# Mutating a minibinder against a DUF3887 protein

The target is a DUF3887 domain-containing protein from Rhodobacterales: MTMTRAIAAALLTLFPLGAEAQIRDGVFGDYAAYDAYVTDTVMHRRFEDFVQNLGGRDEYTDNELAAAVGGLMRAFPRDFEEGRVMKLVPLENGFFQEARAFWVGDAYGFYYALLHDNGEHIVVLNFTLNTDVDVILQKF

The starting minibinder has 68 residues: RIFIFEGDGRALFIKDSDDSFSLTVFNLRPPPPEEIRSLRERFADRDPDEEEFDEIEREFEELFRRAR

The predicted pose of the binder on its target:
């Protein structure tokens, strides 16, 4: 077997099975994976994914999910074009808080999360998406 | 105004008004404490008013803050 064939075979066997951005509901392999997921789902208003997958393991009824998603779509009627971390505060033992602002033109949405880096994963412990920045900033 | 509580996996809080919107989700890893179950029973047949909703949401925030 030539050097080239051996390298190709080794690369095929090295493909990671755990390369997904989210390991399970509210649990991510690292901050970059969490950051990409939250940014993408909020920016593009993929709120069904956001509500179901960021926050827990429970199943919503169709009516509950429709109420949550419908409320978010009414509150934020346009995809966002910008998203920035506003504040990031480390706590003890790998816990940290963050706030983000998302906007398009003069329309804003605000996000807060409490997270834990447990040395293996990033876990989202709670989060808030809100039209009022003061509600978000008061959580610090 | 919608209050949704899921006992085992998460608690979902929604406040929707004419000029504002709030969605908060708490991830509940163990089964919920007795306090959470009694809240669910209290509102099984009626929605909380705005003051009750805000108080319940603050109680959840305090539970999670104390665990830190």

The site combines a target strand, Leu125 to Asn130, with a helical face around Ala68 and Leu72 and a loop carrying Glu59 and Tyr60. The binder's third strand pairs with the target strand, its second lies against the loop and helix, and its second helix reaches target Leu125 and Lys139. Every structure here, and every gain, loss or tie, is computed rather than measured.

1. Q: Which binds more strongly, R10N+L12K or the starting design? A: The starting design, by prediction. Its Arg10 hydrogen-bonds to target Tyr60 and the backbone of Val51 and Gln52, while its Leu12 rests against Tyr60. The mutant cannot be placed reliably, and either mutation could be responsible.

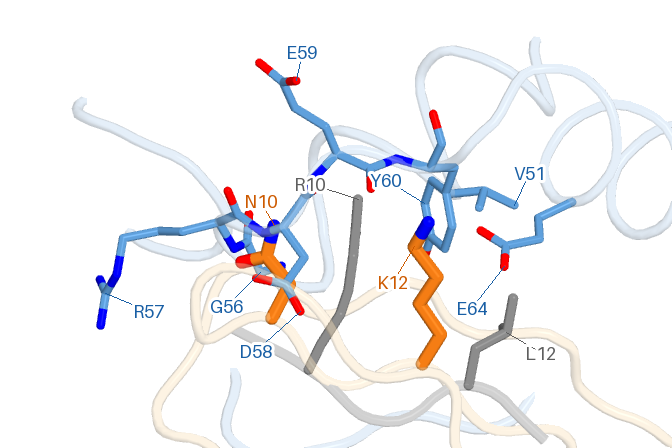
R10N+L12K overlaid on the earlier pose, with old side chains gray, new ones orange and target residues, including Val51 and Tyr60, blue. Each close-up shows one of several predicted models, with close polar atoms joined by dashes; the text counts only contacts that most of the models share.

2. Q: Will D8Y+R10H+R65Y let the binder engage the target more strongly? A: No, predicted binding weakens, with no clear binding position. Binder Asp8 and Arg65 have little or no target contact, so losing Arg10's hydrogen bonds is a plausible but unisolated cause.

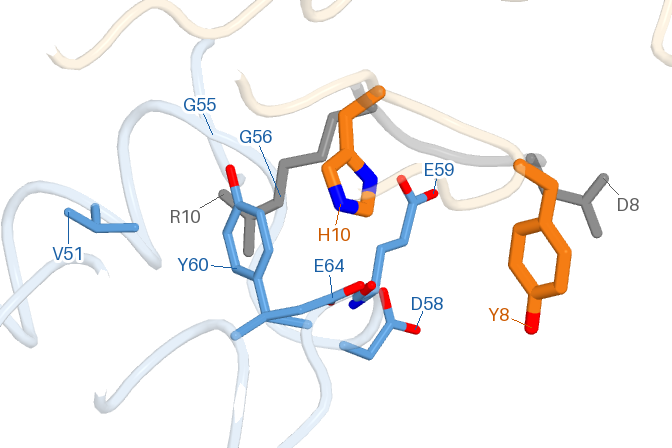
R10H and D8Y near target Gly55, Glu59 and Tyr60.

3. Q: Suppose L12A+F26N is introduced. Is binding predicted to drop? A: Yes, and the placement becomes uncertain. Binder Leu12 covers target Tyr60 and binder Phe26 covers target Asn126, so smaller side chains may leave both patches underpacked.

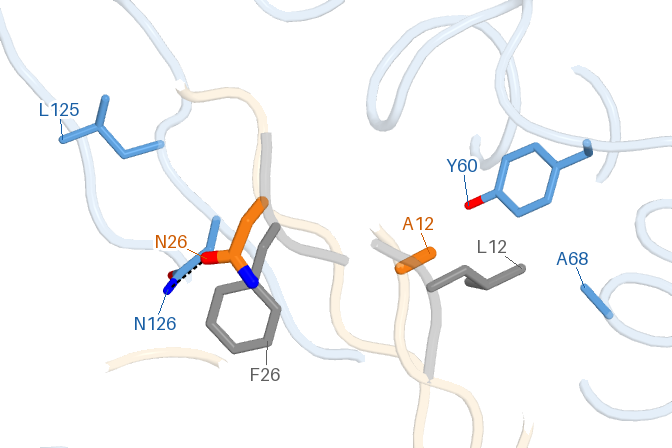
L12A+F26N near target Tyr60 and Asn126.

4. Q: Would I regret ordering F26I+L28S? A: Probably; modelled binding worsens, and no convincing complex emerges. Binder Leu28 sits in a loop without lasting target contact. Isoleucine keeps position 26 hydrophobic, but may be a poor substitute for a flat ring against target Asn126.

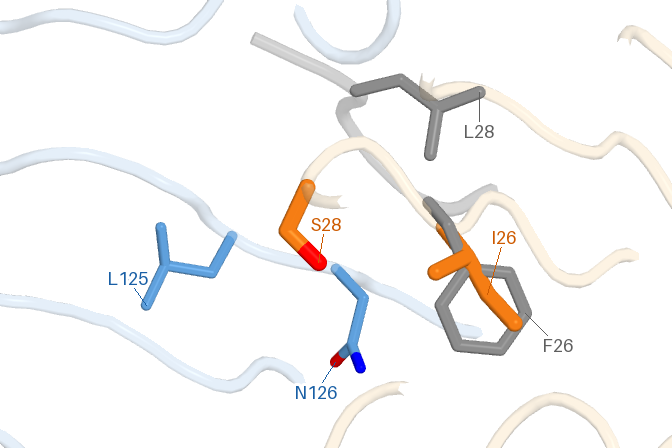
F26I+L28S near target Leu125 and Asn126.

5. Q: How does F26K rank against the running best? A: The running best, still the starting design, is predicted to bind more strongly. This mutation alone unsettles the pose, suggesting that a flexible, charged lysine cannot replace the ring on target Asn126.

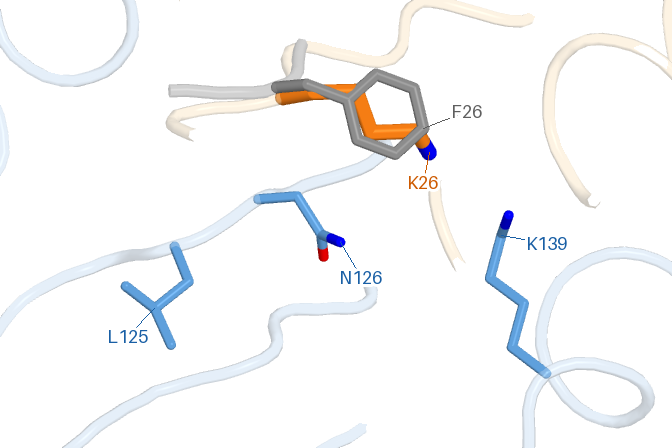
F26K with target Leu125, Asn126 and Lys139.

6. Q: Will F21T+T24Y+R29Y strengthen the binder's hold? A: No, the computed hold is weaker and its geometry unclear. Binder Phe21 lies against target Gly71, Leu72 and Ala75, binder Thr24 hydrogen-bonds to target Thr128, and binder Arg29 has no stable partner. Either strand mutation might disrupt a useful contact.

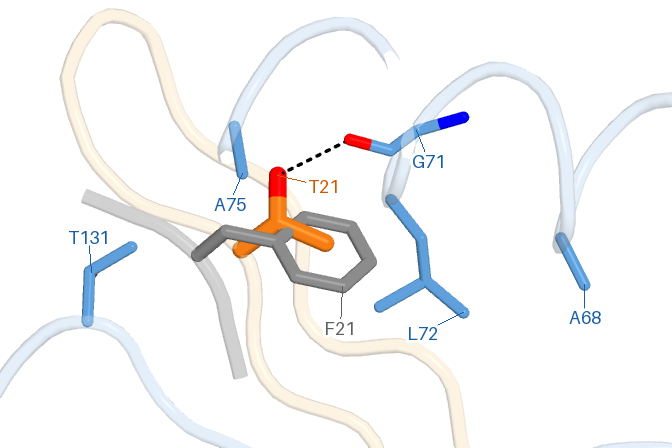
F21T near target Gly71, Leu72 and Ala75.

7. Q: Assume F26Y is introduced. Is binding predicted to drop? A: No, it is predicted to stay level, so Phe26 stays. Tyrosine still rests on target Asn126, and new contacts elsewhere bring no net gain. The aromatic ring appears to be what matters here.

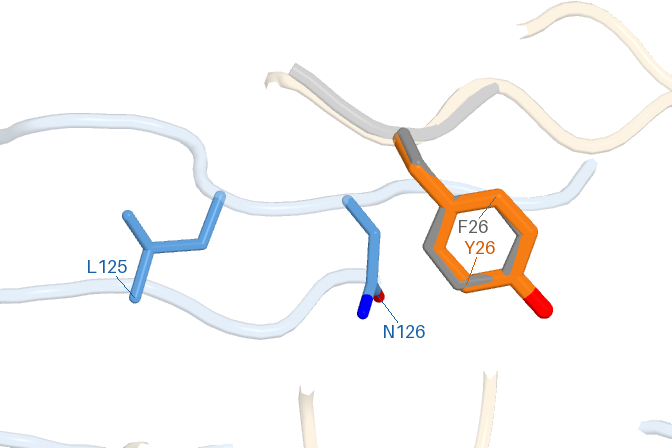
F26Y beside target Leu125 and Asn126.

8. Q: Is I4K+G7N+F21L an order I'd regret? A: Probably; predicted binding falls, with no dependable pose. Leucine may fill binder Phe21's place on the target helix less well. Binder Ile4 and Gly7 have no regular target contacts, though changing them could disturb the fold.

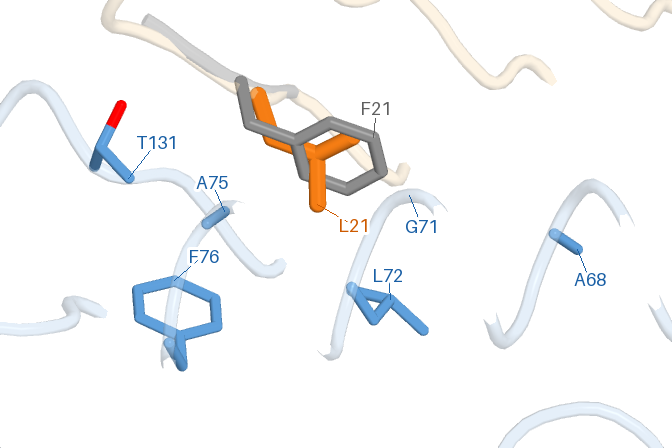
F21L near target Leu72, Ala75 and Phe76.

9. Q: Which binds more strongly, R10Y or the running best? A: The mutant, by prediction, and it becomes the running best. Binder Tyr10 trades arginine's hydrogen bonds for new ones to target Glu64 and the Glu59 backbone, while lying against Gly56 and Tyr60. A ring with a polar tip plausibly suits this partly acidic surface. Binder Glu57 also gains a salt bridge to target Lys139.

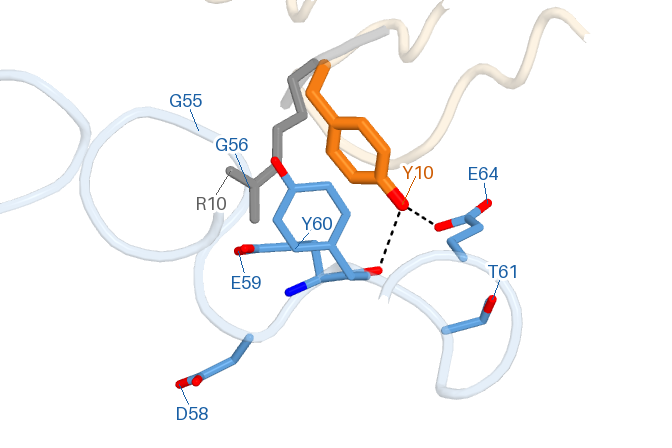
R10Y among target Gly56, Glu59, Tyr60 and Glu64.

10. Q: Will S20E+F64M tighten binding? A: Yes, it is predicted to, and both mutations carry forward. Binder Ser20 only grazes target Thr131, whereas Glu20 hydrogen-bonds to Asn130 despite the nearby negative charge of target Asp132. In the binder's helix, Met64 keeps phenylalanine's contact with target Leu125, and Arg65 now meets target Leu114. Neither mutation can be credited alone.

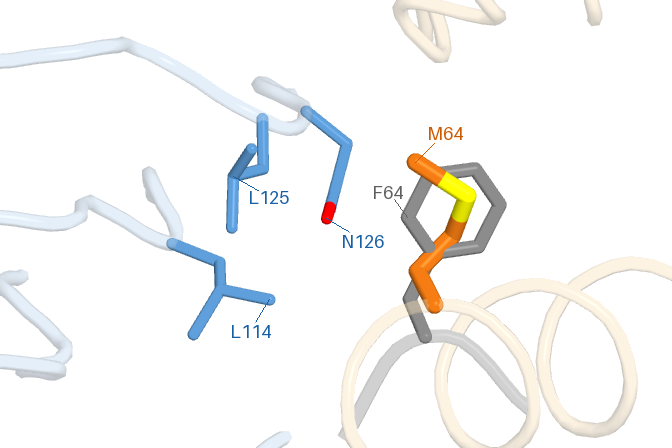
F64M near target Leu114 and Leu125.

11. Q: Suppose Y10Q is introduced. Is binding expected to drop? A: Yes, sharply. Binder Gln10 still touches the target loop, hydrogen-bonding to Tyr60 and the Gly55 backbone, but loses Glu64. Binder Leu12 and Ile14 also lose contacts on the target helix. Hydrogen bonding alone seems unable to replace tyrosine's shape and reach.

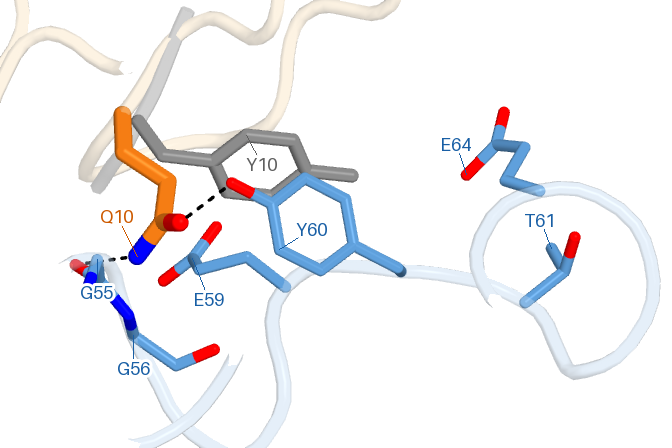
Y10Q among target Gly55, Tyr60 and Glu64.

12. Q: Would I regret ordering F5I+N27S+R29M? A: Probably; computed binding worsens. Binder Ile5 still touches target Glu64, and Ser27 keeps the strand pairing with target Leu125. However, target Asp25 loses both the backbone hydrogen bond from Asn27 and the salt bridge from Arg29 that it has in the running best, which may explain the decline.

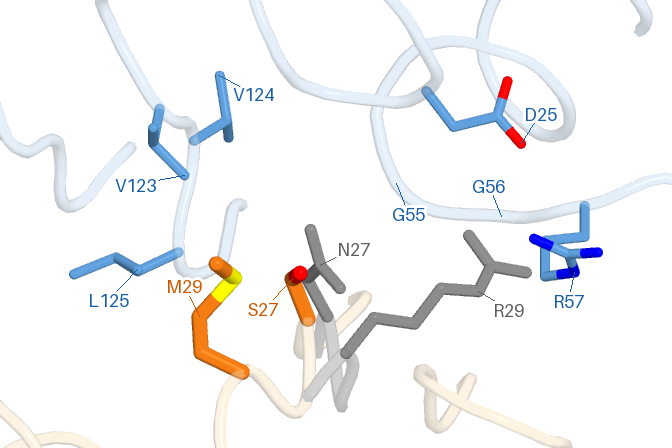
N27S and R29M near target Asp25 and Leu125.

13. Q: How does I14L+S22D+F26A rank against the running best? A: Far below it in predicted binding, with no trustworthy pose. Binder Ile14 touches target Ala67 and Ala68, and binder Ser22 hydrogen-bonds to target Asn130. Removing the ring at 26 is a suspect given F26K, though the added charge at 22 could contribute.

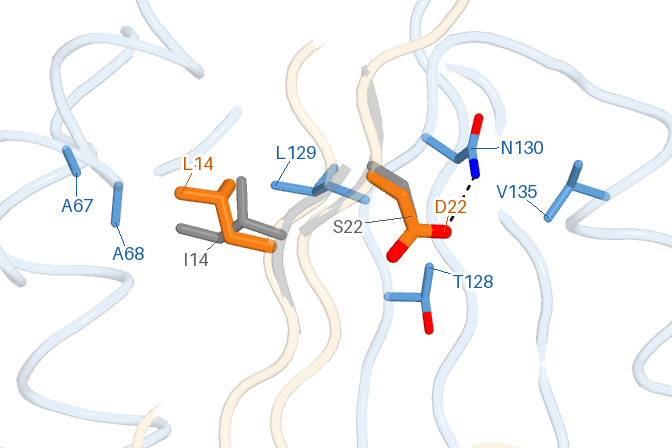
S22D and I14L with target Ala67, Ala68 and Asn130.

14. Q: Will F21M+L23I let the binder engage more strongly? A: No, less strongly in the model. Both residues keep their strand pairing and their contacts with the target helix, so the cause is not obvious. Lost packing elsewhere, of binder Tyr10 on target Glu64 and binder Arg65 on target Leu114, hints at a shifted fit.

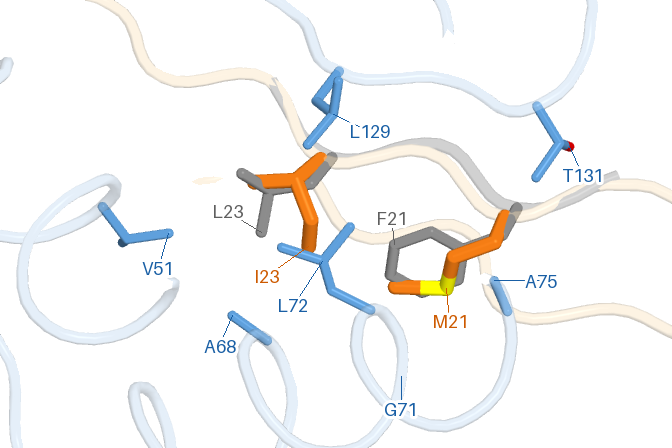
F21M+L23I near target Ala68, Leu72 and Ala75.

15. Q: Assume F5Y is introduced. Is binding predicted to drop? A: No, it is predicted to hold steady, and the running best stands. Either ring on the binder's first strand lies against target Glu64, and the added hydroxyl finds no target partner.

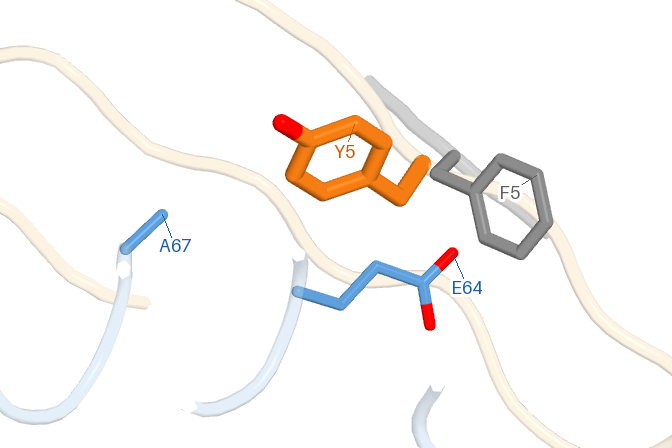
F5Y beside target Glu64 and Ala67.

16. Q: Is F5Y+I14L+T24S an order I'd regret? A: No, predicted binding improves, making this the running best. Binder Tyr5 now hydrogen-bonds to the target Glu59 backbone and spreads over Tyr60, Thr61 and Glu64, while binder Leu14 and Ser24 keep their predecessors' partners. The backbone of binder Asp8 and Gly9 also bonds to Glu59, and binder Tyr10 swaps its hydrogen bonds for one to the target Asp25 backbone. Since F5Y alone is neutral, the gain apparently needs at least one of the other mutations.

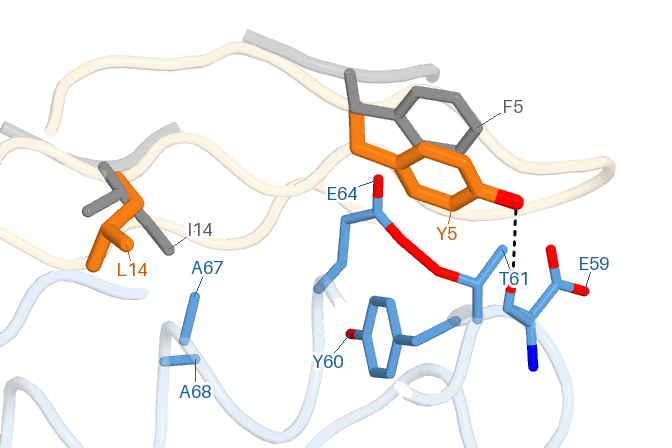
F5Y and I14L with target Glu59, Tyr60, Glu64 and Ala68.

17. Q: Which binds more strongly, E6M+A67L or the running best? A: The running best, by prediction. Binder position 6 has no lasting target contact either way, and Leu67 merely brushes target Phe95. Binder Leu23 loses target Ala68 while other contacts appear, leaving the decline without a clear explanation.

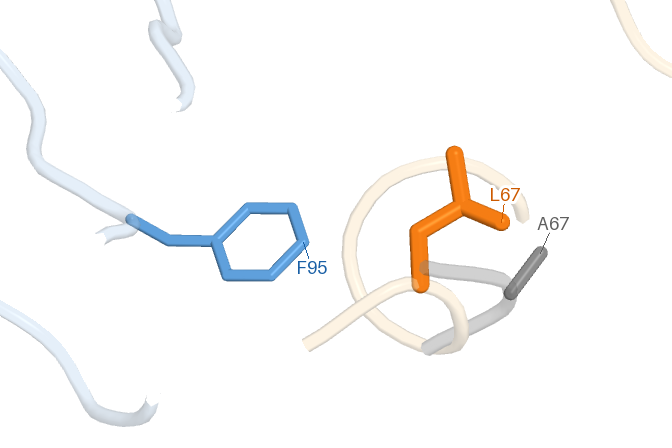
A67L near target Phe95.

The best design overall carries F5Y+R10Y+I14L+S20E+T24S+F64M. It has a confidently modelled interface and is predicted to bind far better than the start: RIFIYEGDGYALFLKDSDDEFSLSVFNLRPPPPEEIRSLRERFADRDPDEEEFDEIEREFEELMRRAR

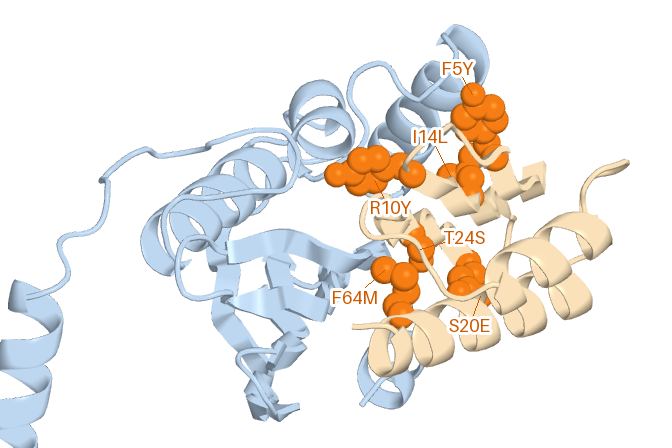
The final complex, with the target pale blue, the binder pale orange and the changed side chains as orange spheres.

The predictions favor a binder whose residues 21, 23, 25 and 27 pair through their backbones with target Thr131, Leu129, Phe127 and Leu125. Along that strand, they prefer Phe21 and Leu23 against the target helix, an aromatic ring at 26, and hydrogen-bonding side chains at 20, 22 and 24. At the target loop they favor tyrosine at binder position 10, the only gain traced to a single mutation, with Tyr5 favored in combination and leucines at 12 and 14 supplying packing. The binder's helix adds hydrophobic Met64 against target Leu125, plus Glu57 and Glu61 opposite target Lys139.

The same predictions argue against removing the ring at 26 or replacing Tyr10 with glutamine. Less firmly, because the mutations come in groups, they disfavor shrinking Phe21 or replacing polar Asn27 and Arg29.